Q: What surface does this antibody Fv cover on its target, a CdiI immunity protein domain-containing protein from Hyphomicrobiales?

A: A patch of helices and adjoining loops, where acidic side chains mix with arginines, a tyrosine and a methionine. Every structure and binding effect described here is computed, not measured.

Q: The target sequence is MSEADDLFELDQLIRAYLHQDMELEAASVPEAIGRYARLNDERTKASLAAAMDLFLHRFHNDLHAEFARRYRYDFMPDELGLDVPGFFQMVRAILADPAAYRRYETGGRAAHG
The starting antibody is VH: QVQLVQSGAEVKKPGASVKVSCRASGYNIRRLVIHWVRQAPGQGLEWMGWSFKRYGETNYTQKFQGRVTLTTDTSINTAYMELSRLRPDDTAVYYCARLRRLTVFAYGLDPWGQGTLVTVSS VL: QSVLTQPPSASGSPGQSVTISCTGTSNDNGDYIPDSWYQHHPGKAPKLMIYEVNKRPSGVPDRFSGSKSGNTASLTVSGLQAEDEADYYCNSMANGDNSVFGGGTKLTVL

Structure prediction before any mutation:
């Protein structure tokens, strides 16, 4: 059984909502995540959160490379100036309050390090 | 909508090089995976390779390694395929096409450029 | 010569149905499973007709259908029309990395 089955809801978020043609449905990545949050029930969103946690645990020494292996033709967090954990934190925040997605449309890239 | 428009037909002598352009509109070409496919007269479609400017990646079939160079100029939203040391059997229509995510499980090539005829003759 | 094998030609009369087969090879480099079909009219760009074995992009008529059994994919064109006369290529595109086309089938509408 491939590990992709364990990460099914993460695959759904990235490949179905954040791919190259995302701009046909949403004006920004944060808006697309907000759309995901509106269109999916609480059980599905909990499964996404679990998949993100599983990804961080399973690949903790290799997060960028594994995210790239799975999703580089669709979306990578560096488009937003984020690493994988930072991107997952943004996803969680928008899942908790989808209407607040606009906070992340400009500030996320300017995360002063 | 993504559209791909290619450069015009070329006539070349054996031993020369050709550089075919593929200009994208409707999206930033940096984020596109651009595939190249050719069709020689009387032959089928032959996949050549792809480029992905975002990560500086290219991939070619073994047949074309050493002769094909795929590059991208993001300032004019254009991908290029350069084929060197041309032979008469490189005469073909050359197409660019975008790798498109169709579903969570599937990719396809859509759209395609209109094609560029390259004729190699003495 | 391709790891995806198609008949070189097929034909049918207007209004009939025709089925084009495409058989992939399993070998040490992996399985070549056809999953998509492209239509190519001479002088035009190829057009994606079927993906994920049996799904149609928007704008492709429902008289085009796909199926698979084992390593053999089939494209069926029903209600044949003159404009369906074209070359048809199966394709295998695992993970979006490598692409392989079949040799092509010239469909003639009699």
């Amino acid at each position: 059984m491939s590990e992709a089955d364990d990460l099914f809801e993460l695959d759904q978020l990235i490949r179905a909502y954040l791919h190259q043609d995302m701009e046909l449905e949403a004006a920004s990545v944060p808006e697309a995540i907000g759309r995901y949050a509106r269109l999916n029930d609480e059980r599905t969103k909990a499964s996404l959160a679990a998949a993100m946690d599983l990804f961080l645990h399973r690949f903790h020494n290799d997060l960028h490379a594994e995210f790239a292996r799975r999703y580089r033709y669709d979306f990578m967090p560096d488009e937003l100036g984020l690493d994988v954990p930072g991107f997952f934190q943004m996803v969680r925040a928008i899942l908790a309050d989808p209407a607040a997605y606009r906070r992340y449309e400009t500030g996320g890239r300017a995360a002063h390090g | 909508q993504v559209q791909l428009v290619q450069s015009g037909a070329e006539v070349k002598k054996p031993g020369a090089s050709v550089k075919v352009s593929c200009r994208a509109s409707g999206y930033n070409i940096r984020r596109l995976v651009i595939h190249w496919v050719r069709q020689a007269p009387g032959q089928g479609l032959e996949w050549m390779g792809w480029s992905f400017k975002r990560y500086g990646e290219t991939n070619y079939t073994q047949k074309f390694q050493g002769r094909v160079t795929l590059t991208t100029d993001t300032s004019i939203n254009t991908a290029y395929m350069e084929l060197s040391r041309l032979r008469p059997d490189d005469t073909a229509v050359y197409y660019c096409a975008r790798l498109r995510r169709l579903t969570v499980f599937a990719y396809g090539l859509d759209p395609w450029g209109q094609g560029t005829l390259v004729t190699v003759s003495s | 010569q391709s790891v995806l094998t198609q008949p070189p030609s097929a034909s049918g009369s207007p209004g009939q149905s025709v089925t084009i087969s495409c058989t992939g090879t399993s070998n040490d480099n992996g399985d070549y499973i056809p999953d998509s079909w492209y239509q190519h009219h001479p002088g035009k760009a190829p057009k994606l007709m079927i993906y994920e074995v049996n799904k149609r992009p928007s704008g492709v008529p429902d008289r085009f259908s796909g199926s698979k059994s084992g390593n053999t994919a089939s494209l069926t064109v029903s209600g044949l029309q003159a404009e369906d006369e074209a070359d048809y290529y199966c394709n295998s595109m695992a993970n979006g990395d490598n692409s392989v086309f079949g040799g092509g089938t010239k469909l003639t509408v009699l």
With each chain numbered sequentially, the first candidate is heavy R101->P + V104->A, in CDR-H3. R101 forms a salt bridge with target D74 and lies against H19 and the like-charged R15. V104 rests on target Q12 and R15, and its backbone hydrogen-bonds to R15. How does this compare with the start, our baseline?

A: It probably underperforms by a wide margin. No reliable bound arrangement emerges. Proline removes the charge and constrains the loop, while alanine offers less surface, but their effects cannot be separated.

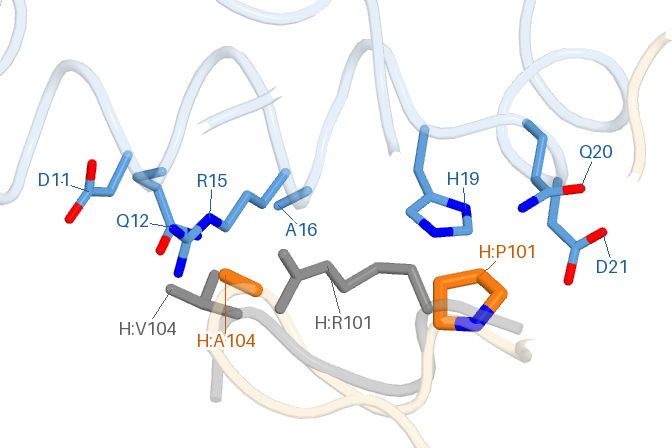
Heavy R101->P + V104->A near target Q12, R15 and H19, with old side chains gray, new ones orange and target residues blue. Here and below, any dashes link polar atoms that lie close in one sampled model; the text follows the consensus of the predictions, so the two can differ.

Q: Heavy F52, in CDR-H2, lies against target R72 and Y73. Which way does binding move with heavy F52->T + V104->Q?

A: Downward, in the prediction. Q104 keeps the backbone bond to R15 but loses the packing, and T52 makes no lasting contact. New contacts from CDR-H1 apparently cannot compensate.

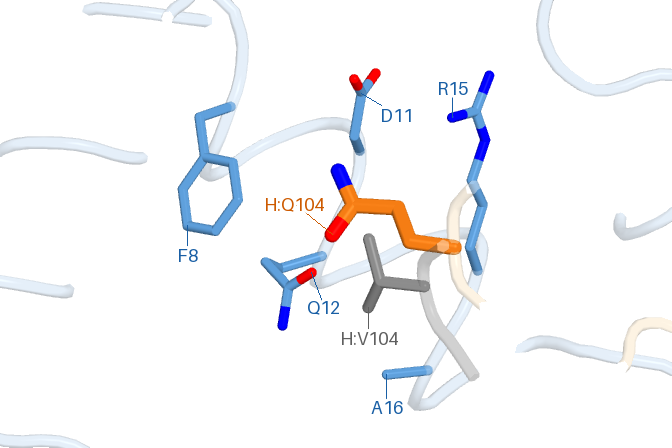
Heavy V104->Q near target D11, Q12 and R15.

Q: Heavy R100 only grazes target D21. Is binding diminished with heavy F52->V + R100->Q?

A: Yes, it is predicted to weaken. Q100 brushes Q20 and D21, while V52 loses hold of R72 and Y73. Both small replacements at 52 give up that packing, suggesting the ring supplies needed reach, though neither comes alone.

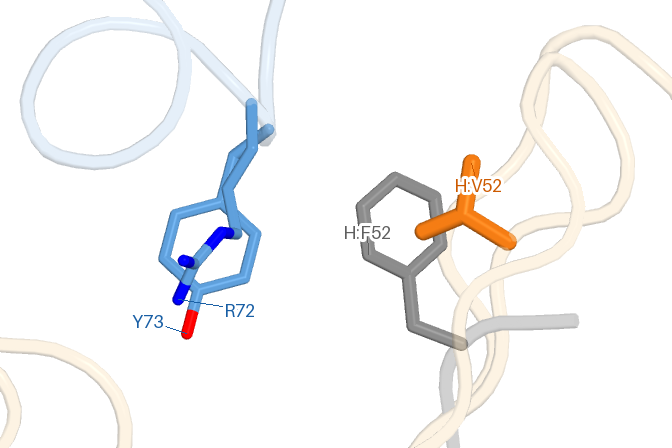
Heavy F52->V near target R72 and Y73.

Q: Heavy R98 forms a salt bridge with target D21, and heavy Y107 rests on Y73 and hydrogen-bonds to D74. How does heavy R98->Q + Y107->R measure up?

A: It probably falls far below the baseline, and the complex cannot be modelled with confidence. Losing the salt bridge could be responsible, as could adding a charge beside Y73.

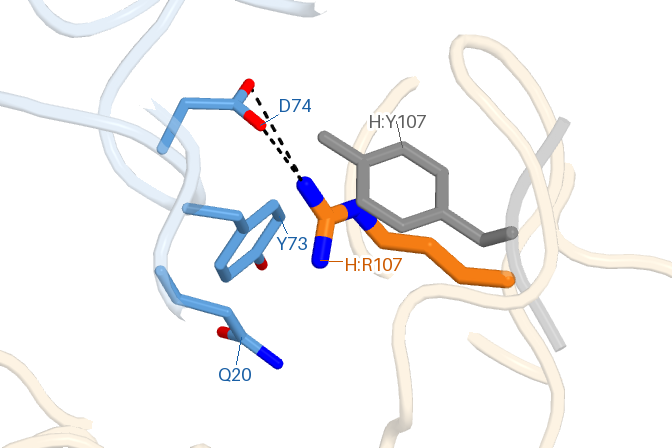
Heavy Y107->R near target Q20, Y73 and D74.

Q: Heavy Y55 touches target M76, and light D97, in CDR-L3, hydrogen-bonds to Y73. Where does heavy Y55->F + light D97->E take binding?

A: Upward, by prediction, so this becomes the baseline. F55 nestles against A68 and R72 as well as M76. E97 keeps the hydrogen bond, leans on Y73 and forms a salt bridge with R72. Dropping a hydroxyl may suit that largely nonpolar spot, and glutamate reaches farther than aspartate; either could account for the gain. Some contacts disappear, including heavy Y107's bond to D74.

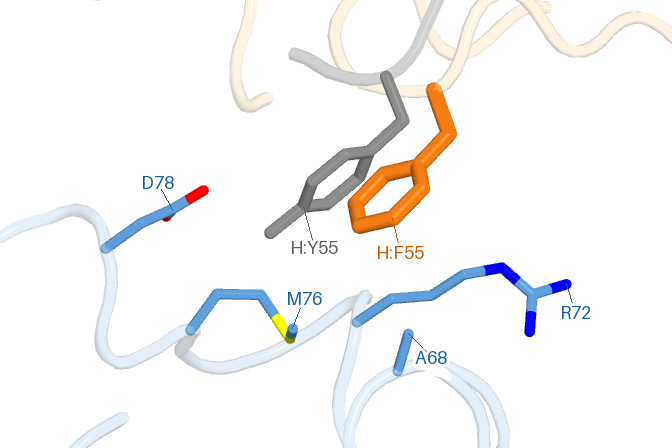
Heavy Y55->F near target A68, R72 and M76.

Q: Heavy R54 now lies against target M76 and E79 and forms salt bridges with D78 and E79. Does heavy R54->Y diminish binding?

A: No, predicted binding is enhanced, and the substitution joins the baseline. Y54 rests on M76 and hydrogen-bonds to D78. The salt bridges go, as does light E97's with R72. A ring against methionine, tipped with a hydrogen-bond donor, may be worth more than ion pairs that compete with water.

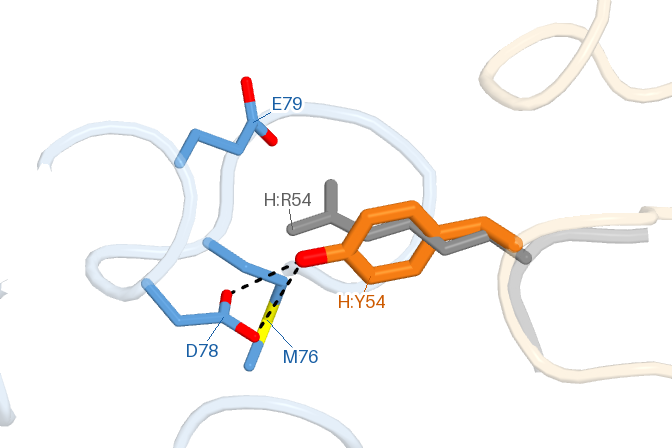
Heavy R54->Y near target M76, D78 and E79.

Q: Heavy R101 still pairs with target D74, and heavy F105 skims F8. How does heavy R101->Y + F105->R compare?

A: It is expected to do far worse than the baseline. There is no dependable bound model to inspect. The lost pairing with D74 is one plausible cause, and a charge placed near the nonpolar F8 is another.

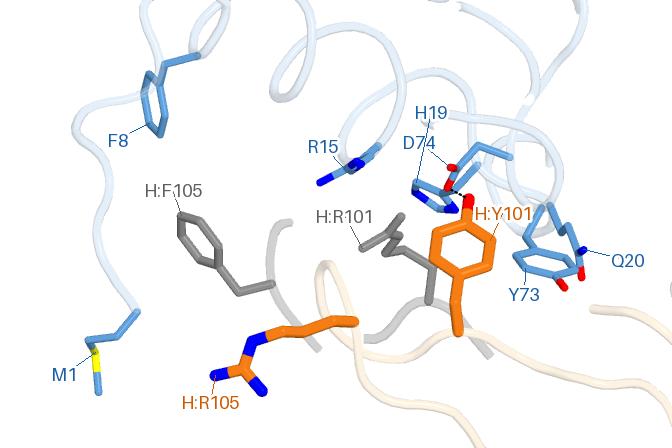
Heavy R101->Y + F105->R near target F8, R15, H19 and D74.

Q: Heavy R30, in CDR-H1, has no lasting contact with the target. Which direction does binding take with heavy R30->H?

A: It stays about flat in the prediction, and the baseline keeps R30. Histidine does not engage the target either, which probably explains the indifference.

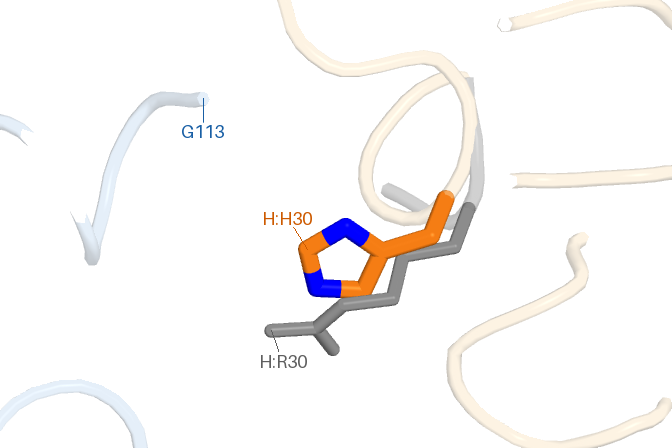
Heavy R30->H near target G113.

Q: Heavy R101 sits against target R15 and H19 while bridging to D74. Is binding reduced by heavy R101->I alone?

A: Yes, the predicted drop is large, and the antibody finds no convincing placement. Isoleucine removes any repulsion from R15 but cannot pair with D74. This points to the arginine itself as important.

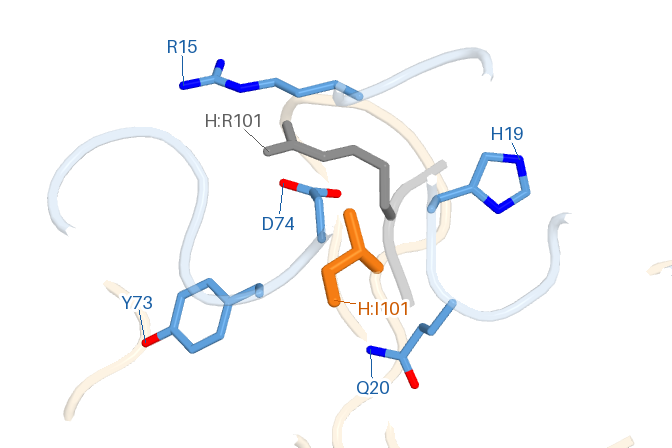
Heavy R101->I near target R15, H19 and D74.

Q: Heavy Y54 contacts target M76 and hydrogen-bonds to D78. How does heavy Y54->I fare against the baseline?

A: It probably underperforms. I54 merely brushes E79, losing both interactions, although light E97 regains its salt bridge with R72. Hydrophobicity alone seems insufficient: arginine and tyrosine both reach M76 and offer D78 a polar partner, whereas isoleucine does neither.

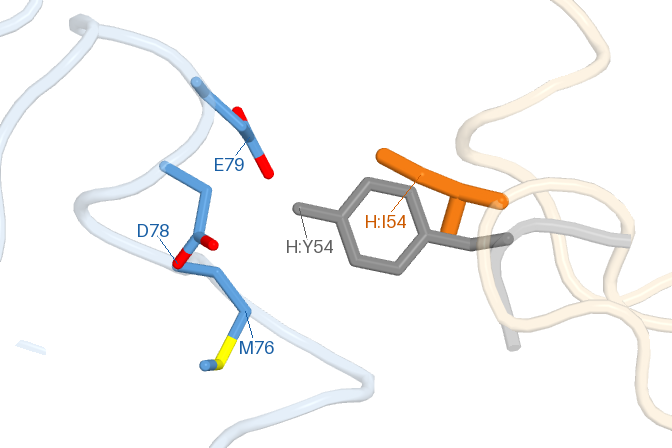
Heavy Y54->I near target M76, D78 and E79.

Q: Which way does binding go when heavy R101->W replaces the arginine beside target R15, H19 and D74?

A: Steeply downward, as modelled, with no trustworthy complex. Tryptophan offers a broad surface, but bulk apparently cannot stand in for a flexible, positively charged side chain.

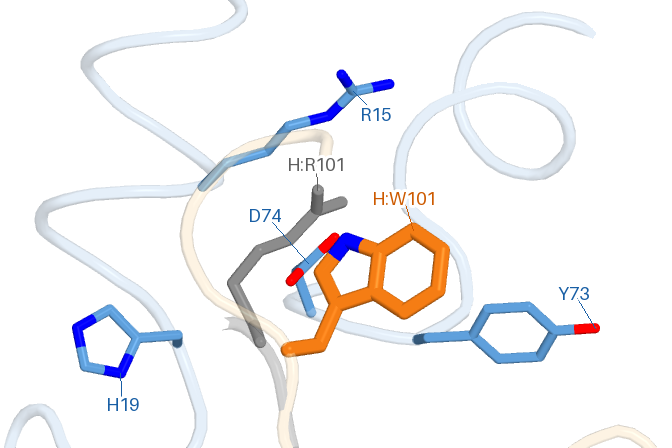
Heavy R101->W, laid onto the earlier design's pose, near target R15, H19 and D74.

Q: Heavy L99 rests against target Y73. Does binding suffer with heavy L99->E?

A: Yes, severely, according to the prediction. The binding mode becomes uncertain. Heavy V33 and F52 also gather around Y73, so glutamate would likely bury a charge in a nonpolar cluster.

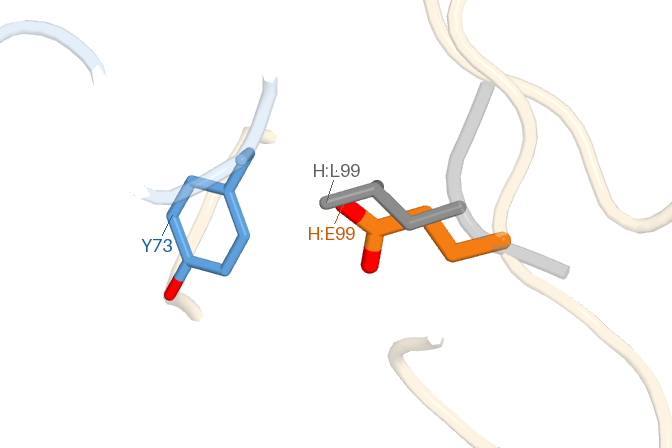
Heavy L99->E near target Y73.

Q: Heavy R101->D reverses the charge that faces target R15 and pairs with D74. How does that compare with the baseline?

A: It is probably far weaker, and no well-defined complex results. Aspartate might attract R15, but it is short and could repel D74. Every replacement tried here removes the positive charge, consistent with the D74 salt bridge outweighing the nearness of R15.

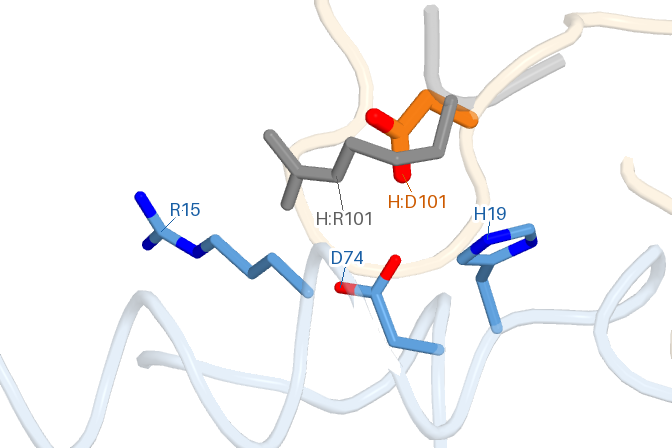
Heavy R101->D, laid onto the earlier design's pose, near target R15, H19 and D74.

Q: Heavy A106 makes no regular contact, and heavy Y107 still leans on target Y73. Where does binding move with heavy A106->S + Y107->L?

A: Upward in the prediction, making this the baseline. S106 stays off the target and L107 only skims Y73, so their own contacts do not explain the gain. Elsewhere, heavy V104 now meets D11, F105 settles against F8, and R31's backbone hydrogen-bonds to Q20. The loop may sit better, but neither substitution can be credited alone.

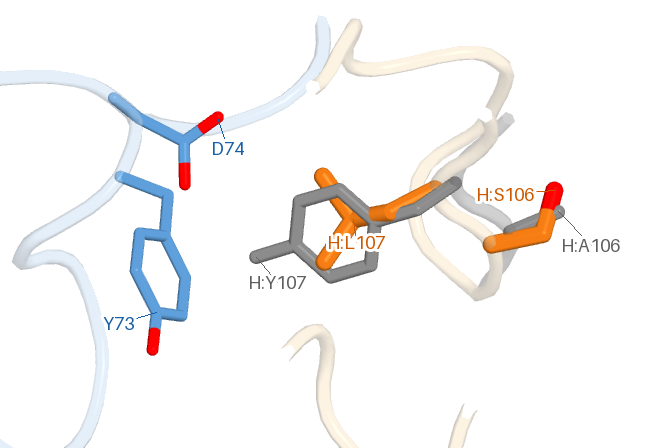
Heavy A106->S + Y107->L near target Y73 and D74.

Q: Which design comes out best overall?

A: That one, carrying heavy R54->Y + Y55->F + A106->S + Y107->L and light D97->E. It is predicted to bind far better than the start, with a confidently modelled interface.
Its sequence is VH: QVQLVQSGAEVKKPGASVKVSCRASGYNIRRLVIHWVRQAPGQGLEWMGWSFKYFGETNYTQKFQGRVTLTTDTSINTAYMELSRLRPDDTAVYYCARLRRLTVFSLGLDPWGQGTLVTVSS VL: QSVLTQPPSASGSPGQSVTISCTGTSNDNGDYIPDSWYQHHPGKAPKLMIYEVNKRPSGVPDRFSGSKSGNTASLTVSGLQAEDEADYYCNSMANGENSVFGGGTKLTVL

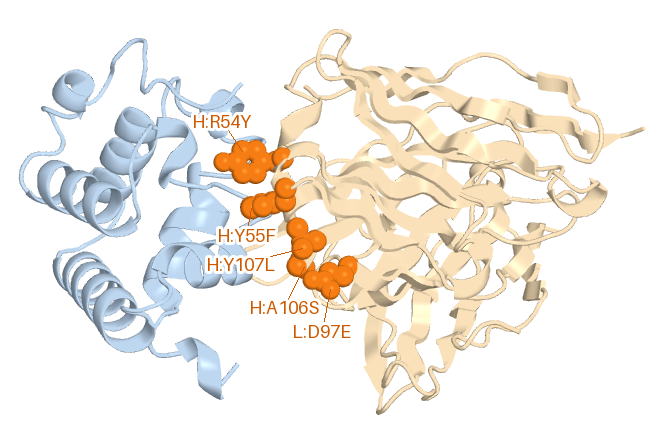
The whole final complex, with the target pale blue, the binder pale orange and side chains that differ from the start as orange spheres.

Q: So what does this target want from a binder?

A: The predictions favor arginine at heavy 101 facing target D74, and nonpolar packing around target Y73, most clearly from heavy L99, alongside V33 and F52. Near target M76 they favor aromatic rings, with tyrosine at heavy 54 also bonding to D78.

Changes made only in pairs give more tentative support to heavy F55 and light E97, to keeping heavy R98 opposite target D21, and to heavy V104 and F105 along the helix bearing F8 and R15. The best model also pairs heavy R31 with target E79, E57 with R72, and R100 with D21. Heavy 30 tolerates histidine, and heavy 107 need not be aromatic.

The predictions argue against replacing heavy R101, putting an acid at heavy 99, or trading the ring at heavy 54, and probably 52, for a short branched side chain.